Designing a minibinder against a PTS sugar transporter subunit IIA

The surface this binder covers is built from helices, strand residues and loops, and it mixes greasy methionine, leucine and isoleucine side chains with polar and charged groups. It belongs to subunit IIA of a PTS sugar transporter from a Spirochaetaceae bacterium, and the sequence used may be just one domain. The binder has 75 residues and meets it with two helices and nearby loops. All structures and binding outcomes here are computed, and none is measured.

Target: MLKEALSQDLVTVGLSVRNKQEVIDALLDMLCSTGKVKDRRQALQDILANEQRMSTGLEQGIAIPHAKTDAVDEMIACVAVSDRKIDFESIDHKPAHIFIMTLSPKGQTGPHMKFLAEVSRLLKDKKAREKVVAARDSAELFELLTG

Starting binder: MRRLTRAERREYYRRLGELMREASEFAIEHDDGPASGAAINILVGAFRLVLGPEPDLEAARELRREFRELRRRAQ

Computed backbone of the complex, before any changes:
Amino acid sequence: MLKEALSQDLVTVGLSVRNKQEVIDALLDMLCSTGKVKDRRQALQDILANEQRMSTGLEQGIAIPHAKTDAVDEMIACVAVSDRKIDFESIDHKPAHIFIMTLSPKGQTGPHMKFLAEVSRLLKDKKAREKVVAARDSAELFELLTG
Amino acid sequence: MRRLTRAERREYYRRLGELMREASEFAIEHDDGPASGAAINILVGAFRLVLGPEPDLEAARELRREFRELRRRAQ
Repeated sequence: MLKEALSQDLVTVGLSVRNKQEVIDALLDMLCSTGKVKDRRQALQDILANEQRMSTGLEQGIAIPHAKTDAVDEMIACVAVSDRKIDFESIDHKPAHIFIMTLSPKGQTGPHMKFLAEVSRLLKDKKAREKVVAARDSAELFELLTG
Repeated sequence: MRRLTRAERREYYRRLGELMREASEFAIEHDDGPASGAAINILVGAFRLVLGPEPDLEAARELRREFRELRRRAQ
């Protein structure tokens, strides 16, 4: 279940962003609000480096920017739905609007993989994706993700 | 270009699910080494193919080949 990694403060709807850079910044700021990101600059650099190795804009409007980074001591994650579709340079050349960001330290990969596996299981279902996009506030989205 | 039968489509998605599970288990087993990052990218790649509108057999075979290489080098 995703409830071990998420809290309502790490889930948001109506994210007001205009482009890929603003998405990444907003998601990282959500994670920084936990106090668990020791070095925002390092975390950002690691996210951007991984994005250059492989685009994390997938399919069906989903993007999963992620990185292994010394900037955190444990896996942390956040989820956001934007108020508009964003060009995330996705592999299918279509815009994204469901964003999941994860950061994990070297040597603590298990929680990261478990989180991604659970997200994948949830979001492969079209009805689940439609409910996620239609969520009206953070509380509803949190319940859809953790219920 | 031949359309896949219903059984072939089911097998395609079953194999992708297996790849995601195998990549996850591999990443956990190699948690203290550099191969875990590559396994994360394999899992994400498989998830992308699951989300795709139609099966992409060539991409799936390539991703499986990449995972086999990753496993081989980590031995």

Each mutant is made from the incumbent, the best design so far, and compared with it. Substitutions are always in the binder.

Problem. Phe47, on the binder's second helix, rests against the target's Leu58, Ile64, Ser120, Leu123 and Lys124. What follows from changing phenylalanine 47 to histidine?

Solution. The mutant comes out behind in the prediction, with no reliable placement on the target. Histidine keeps a ring but is smaller and more polar, probably a poor match for these largely greasy neighbours.

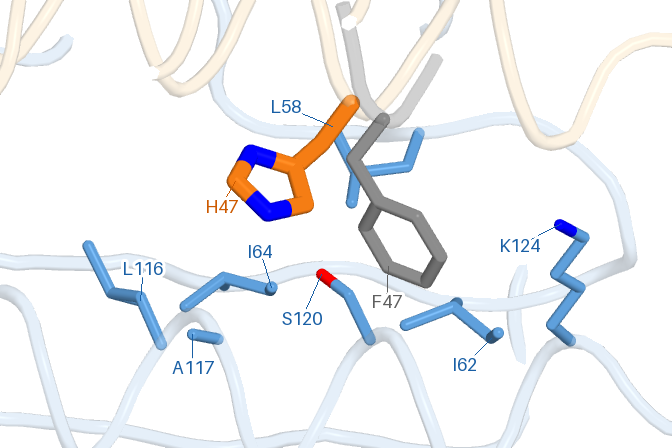
Phenylalanine 47 to histidine near the target's Leu58, Ile64 and Ser120, with the old side chain gray, the new one orange and target residues blue. In every panel, a dashed line is a polar contact in that particular model; the discussion ignores those that don't recur across predictions.

Problem. One turn along, the binder's Leu51 lies against target residues Leu58, Glu59, Gln60 and Ile62, and makes a backbone hydrogen bond to Gln60. How does leucine 51 to alanine fare?

Solution. It is a poorer predicted binder, and its docking is uncertain. A methyl group presumably cannot fill the space that leucine occupies against this loop.

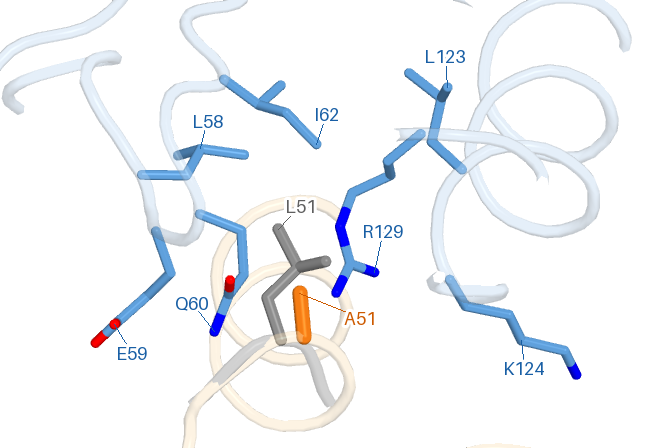
Leucine 51 to alanine, overlaid on the earlier pose, with the target's Leu58, Gln60 and Ile62.

Problem. With the same leucine against the same target loop, what about leucine 51 to tyrosine?

Solution. This is predicted to impair binding, and again no dependable pose emerges. Since both a smaller and a larger residue lose ground, the site seems to select for shape.

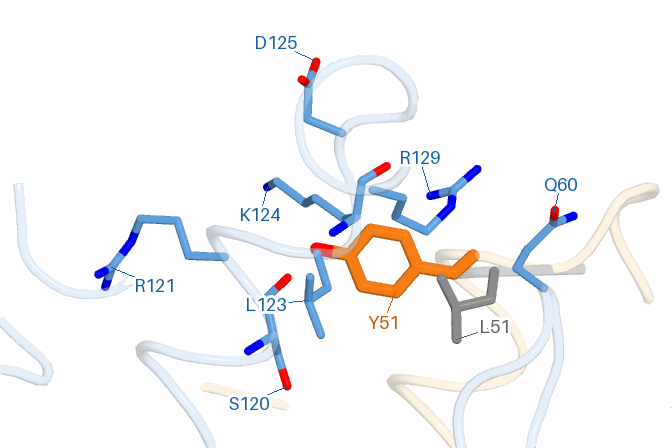
Leucine 51 to tyrosine, overlaid on the earlier pose, with the target's Gln60, Leu123 and Arg129.

Problem. The binder's Gly52, in the loop after the second helix, only grazes the target's Glu59. What does glycine 52 to alanine do?

Solution. It is expected to enhance affinity greatly, and the mutant becomes the incumbent. Ala52 settles against Glu59. Farther away, the binder's Ile28 gains the target's Thr109 and Met113, and its Asp31 forms a salt bridge with the target's Lys68, while its Leu43 loses Met113. The methyl group may both add packing and stiffen the loop, helping the whole binder to seat.

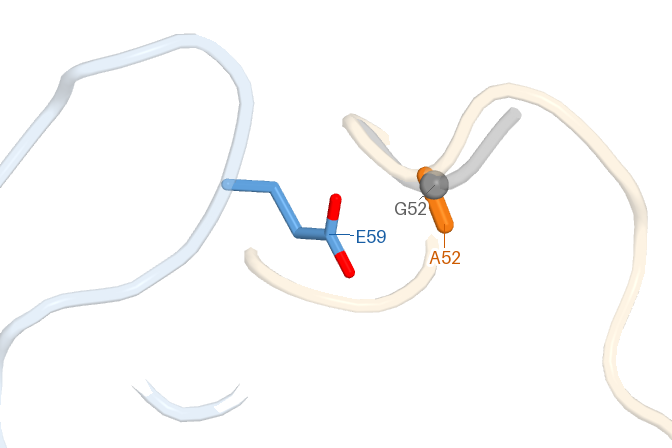
Glycine 52 to alanine beside the target's Glu59.

Problem. The binder's Phe47 now touches the target's Leu58, Ile64 and Ser120. What is the effect of phenylalanine 47 to arginine?

Solution. The mutant falls far behind in the prediction and cannot be placed with confidence. Burying a charge beside leucine and isoleucine is likely to be costly, which agrees with the histidine result.

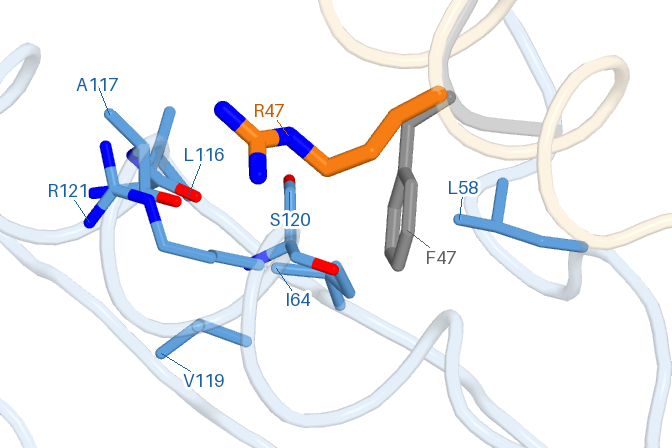
Phenylalanine 47 to arginine, overlaid on the earlier pose, with the target's Leu58, Ile64 and Ser120.

Problem. Ser36, early in the binder's second helix, hydrogen bonds to the target's Thr109. How does serine 36 to leucine compare?

Solution. It is a much poorer predicted binder, with no trustworthy bound arrangement. Leucine has no hydroxyl for that bond, and its bulk may crowd a polar spot.

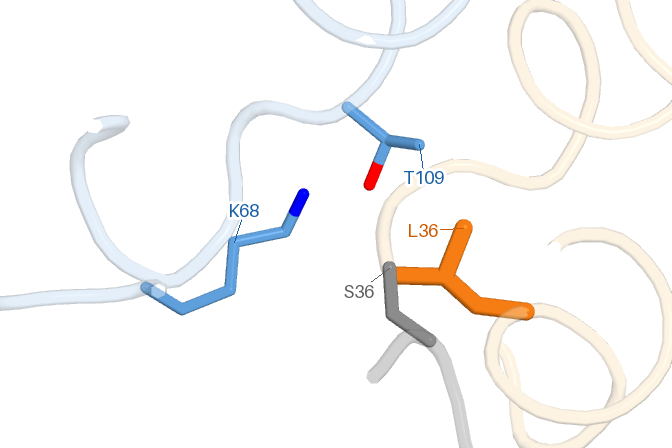
Serine 36 to leucine near the target's Lys68 and Thr109.

Problem. Met20, on the binder's first helix, just brushes the target's Ser120. What comes of methionine 20 to leucine?

Solution. The substitution is expected to reduce affinity sharply. Leu20 makes no lasting target contact, and the target's Met113 loses the binder's Ile28 while regaining its Leu43. These small shifts do not explain so large an effect.

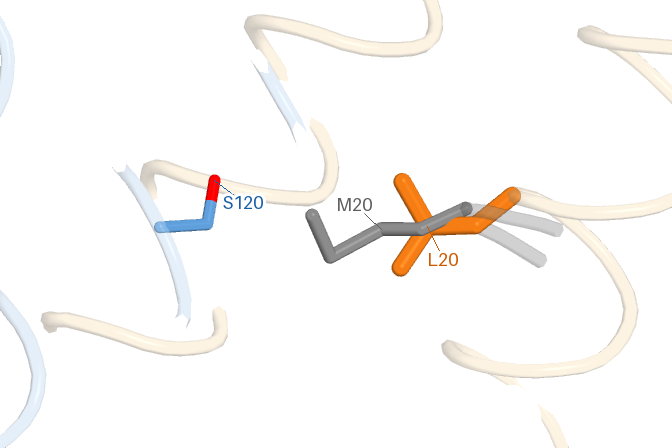
Methionine 20 to leucine near the target's Ser120.

Problem. Asp31, in the loop between these binder helices, pairs with the target's Lys68 and both touches and hydrogen bonds to its Gly107, Gln108 and Thr109. What happens with aspartate 31 to alanine?

Solution. The mutant is predicted to impair binding. Ala31 keeps only the packing and backbone hydrogen bond with Gly107, and the binder's Ile28 again gives up Met113 to Leu43. The carboxylate probably matters because it can meet a positive charge and accept hydrogen bonds at once.

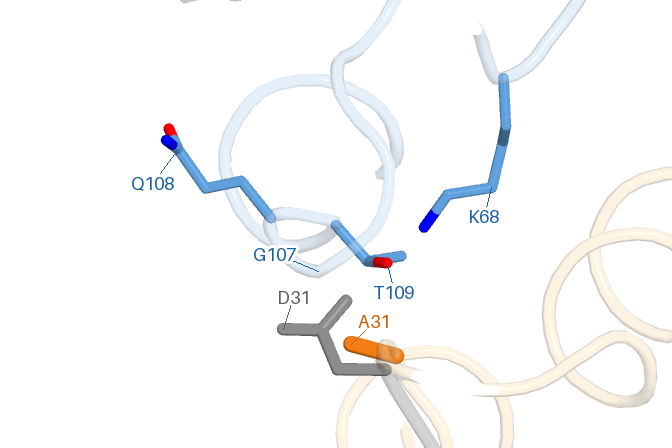
Aspartate 31 to alanine with the target's Lys68, Gly107, Gln108 and Thr109.

Problem. Beside that aspartate, the binder's Asp32 makes only glancing contact with the target's Gly107. What if aspartate 31 to glutamate is combined with aspartate 32 to valine?

Solution. The pair comes out far behind in the prediction. Glu31 still lies along the target loop, with a backbone hydrogen bond to Thr109, but the salt bridge is gone, and Val32 only grazes Gly107. The binder's Ile28 loses the target's Thr109 and Met113. Glutamate may be too long for this network, though either substitution could be responsible.

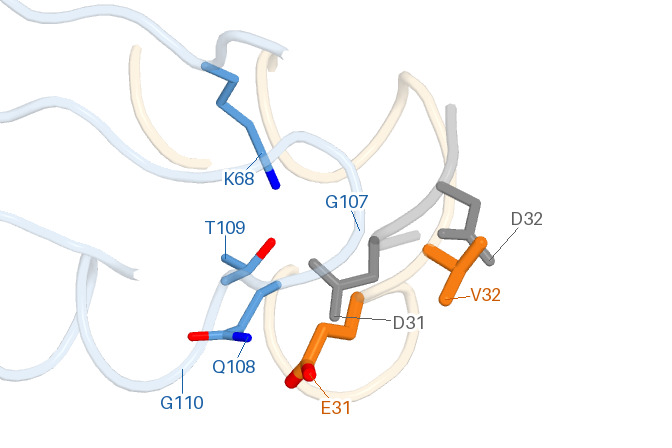
Aspartate 31 to glutamate and aspartate 32 to valine with the target's Lys68, Gly107 and Thr109.

Problem. The binder's Ser36 bonds to the target's Thr109, while its Arg48 lies over Leu58, Glu59 and Ile91 of the target and forms a salt bridge with Glu59. How do serine 36 to methionine and arginine 48 to histidine fare together?

Solution. They are predicted to impair binding severely, and the complex becomes uncertain. Methionine lacks the hydroxyl, and histidine lacks arginine's reach and dependable charge. Their shares of the loss cannot be separated.

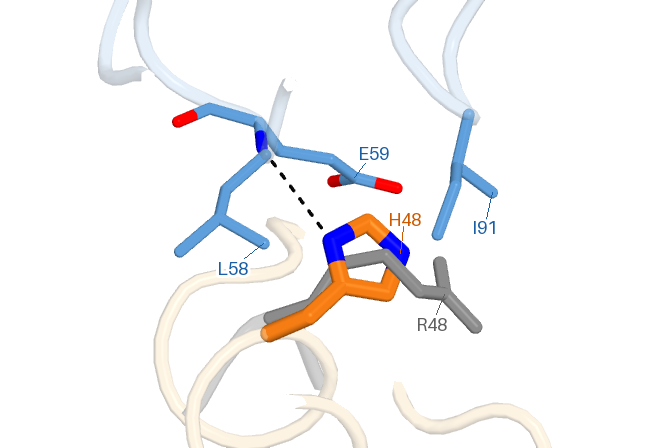
Arginine 48 to histidine with the target's Leu58, Glu59 and Ile91.

Problem. Leu43, midway along the binder's second helix, contacts the target's Leu116. What is the result of leucine 43 to valine?

Solution. The mutant is a better predicted binder and takes over as the incumbent. Val43 touches the same Leu116, so the contacts offer no explanation for the gain.

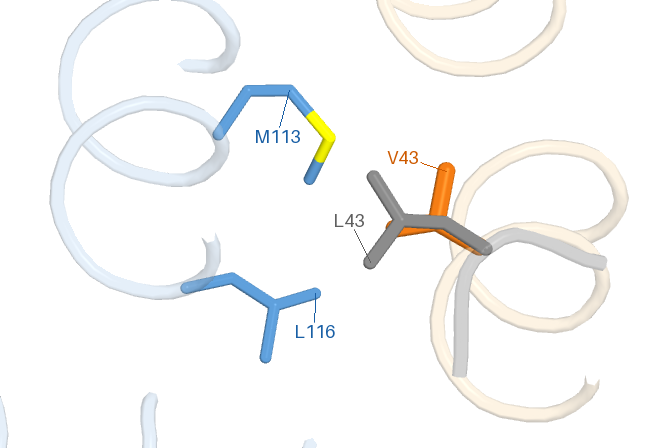
Leucine 43 to valine near the target's Met113 and Leu116.

Problem. The binder's Asp31 engages the target's Lys68, Gly107 and Thr109, and its Arg48 still meets Leu58, Glu59 and Ile91. What about aspartate 31 to methionine with arginine 48 to tyrosine?

Solution. A large reduction in affinity is expected, and no convincing pose is found. Neither new side chain can form a salt bridge, a plausible cause, but the mutant does not show which change costs more.

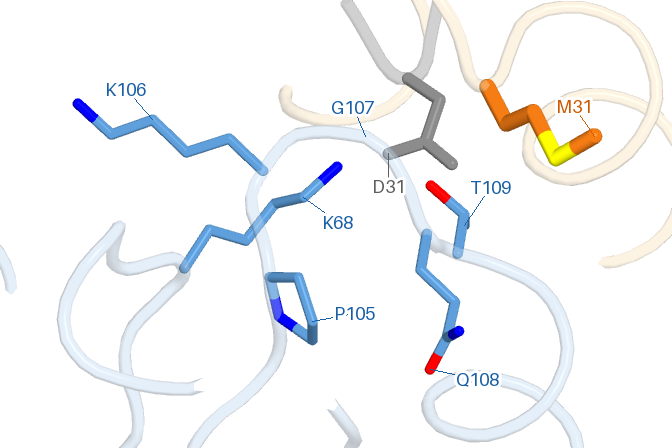
Aspartate 31 to methionine with the target's Lys68, Gly107 and Thr109.

Problem. The binder's Val44 sits in the second helix against the target's Met54, Leu58 and His66. What does valine 44 to glutamate bring?

Solution. It is a far poorer predicted binder. Glu44 hydrogen bonds to His66 but gives up valine's packing, and the binder's Ile40 loses the target's Lys68 and His112, although some contacts form elsewhere. A hydrogen bond probably cannot repay the cost of putting a charge in a greasy site.

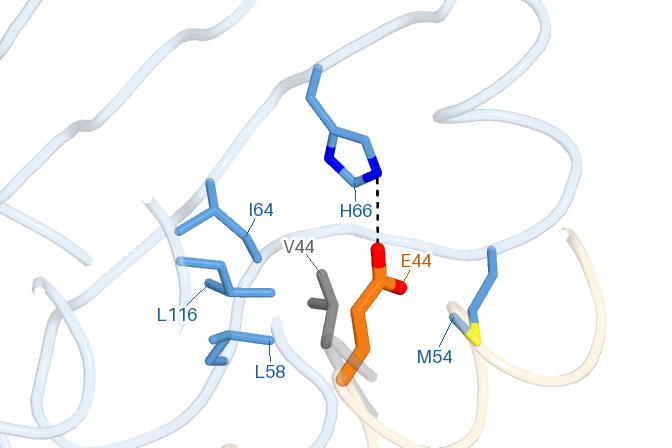
Valine 44 to glutamate with the target's Met54, Leu58 and His66.

Problem. The binder's Val44 and Leu51 both touch the target's Leu58, and Leu51 also covers Glu59, Gln60 and Ile62. How does valine 44 to isoleucine with leucine 51 to glycine turn out?

Solution. The prediction puts it far behind, without a settled binding mode. Given the alanine result at 51, removing that side chain is the likelier cause, but isoleucine at 44 is not tested alone.

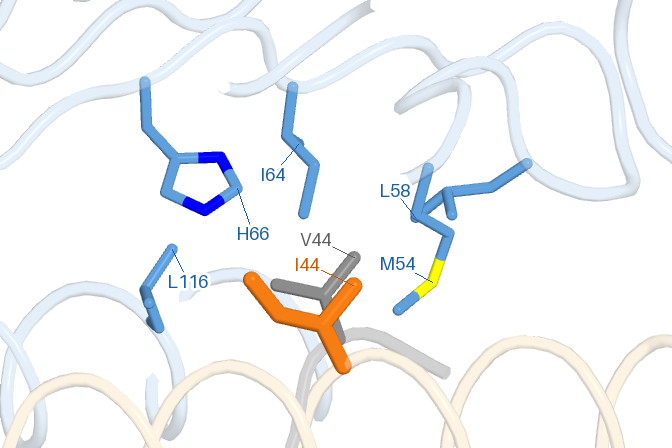
Valine 44 to isoleucine with the target's Met54, Leu58 and His66.

Problem. The binder's Val43 touches the target's Leu116, and its Gly45, in the same helix, has no persistent target contact. What follows from valine 43 to phenylalanine with glycine 45 to alanine?

Solution. The pair is predicted to improve binding, making this mutant the incumbent. Phe43 spans the target's Met113, Leu116 and Ala117, while Ala45 grazes Met54. The binder's Ala27 regains Met113, and its Phe47 regains Leu123 and Lys124. The ring may cover more greasy surface and alanine may steady the helix, but neither can be credited alone.

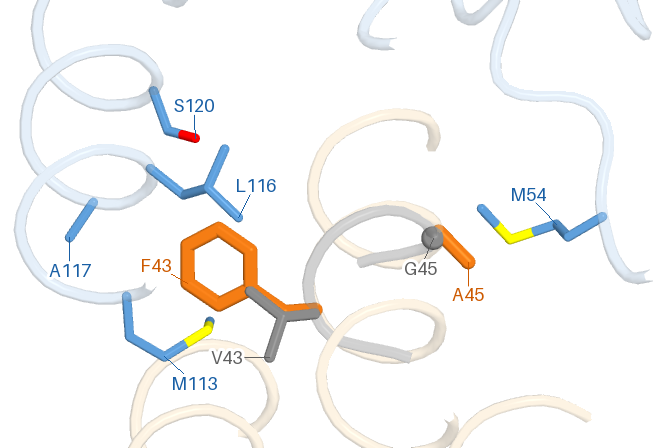
Valine 43 to phenylalanine and glycine 45 to alanine with the target's Met54, Met113, Leu116 and Ala117.

Problem. The binder's Ala45 lightly touches the target's Met54, and its Leu51 keeps its place on the loop around Gln60. What about alanine 45 to valine with leucine 51 to arginine?

Solution. The mutant is expected to reduce affinity greatly, and its position on the target is unclear. Arginine probably fits the leucine site badly, and valine suits helices less well than alanine, so both may contribute.

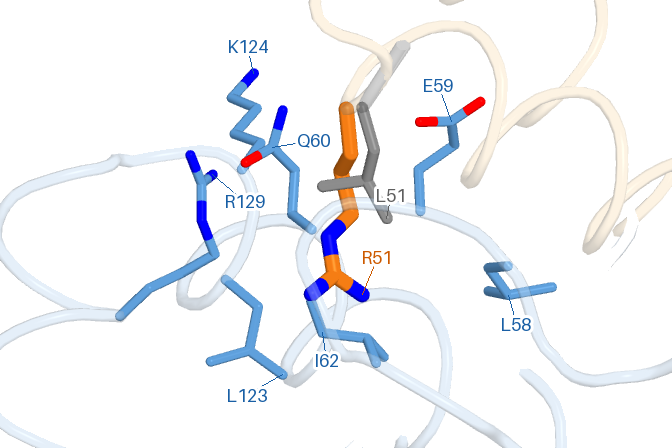
Leucine 51 to arginine, overlaid on the earlier pose, with the target's Leu58, Gln60 and Ile62.

Problem. The binder's Asp31 links the target's Lys68 with its Gly107, Gln108 and Thr109, and the binder's Phe43 covers Met113, Leu116 and Ala117. How does aspartate 31 to glutamate with phenylalanine 43 to valine compare?

Solution. It is a much poorer predicted binder. Glu31 retains hydrogen bonds to the backbone of Gly107 and Thr109 but again misses Lys68. Val43 only skims Met113 and Leu116, and the binder's Phe47 loses the target's Lys124. Both sites appear to suffer, in unknown proportion.

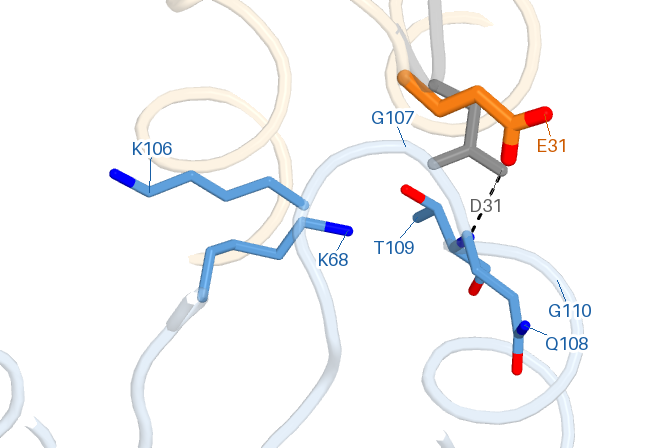
Aspartate 31 to glutamate with the target's Lys68, Gly107, Gln108 and Thr109.

The best design overall carries leucine 43 to phenylalanine, glycine 45 to alanine and glycine 52 to alanine. It comes out far ahead of the start in the prediction, with a confidently modelled interface.

Final binder: MRRLTRAERREYYRRLGELMREASEFAIEHDDGPASGAAINIFVAAFRLVLAPEPDLEAARELRREFRELRRRAQ

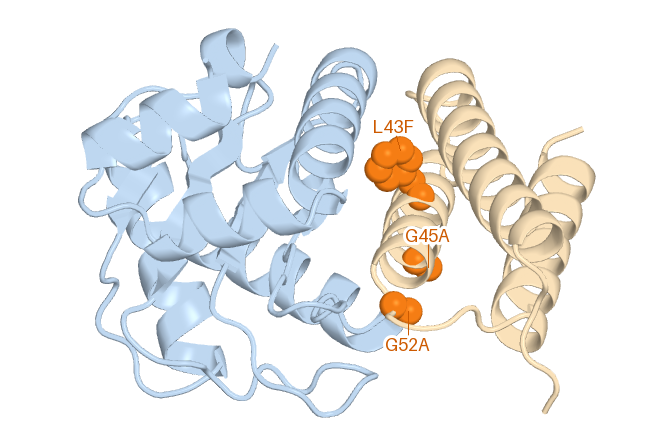
The final complex, with the target pale blue, the binder pale orange and side chains that differ from the start as orange spheres.

The predictions favor a nonpolar stripe along the binder's second helix: valine at 44 against the target's Met54, Leu58 and His66, phenylalanine at 47 against its Leu58 and Ile64, and leucine at 51 against its Gln60 loop. Phenylalanine at 43, together with alanine at 45, extends the stripe toward the target's Met113, which the binder's Ser24, Ala27, Ile28 and Ile40 also cover. Alanine is clearly preferred to glycine at 52.

At the polar end, the predictions favor aspartate at 31 for the target's Lys68 and Gly107 to Thr109 loop, and serine over leucine at 36. Methionine at 20 is worth keeping for reasons that remain unclear, and arginine at 48 is the cautious choice, since it is replaced only in double mutants. They warn against charge at 44, polar or charged residues at 47, shrinking or enlarging the side chain at 51, and giving up the short carboxylate at 31.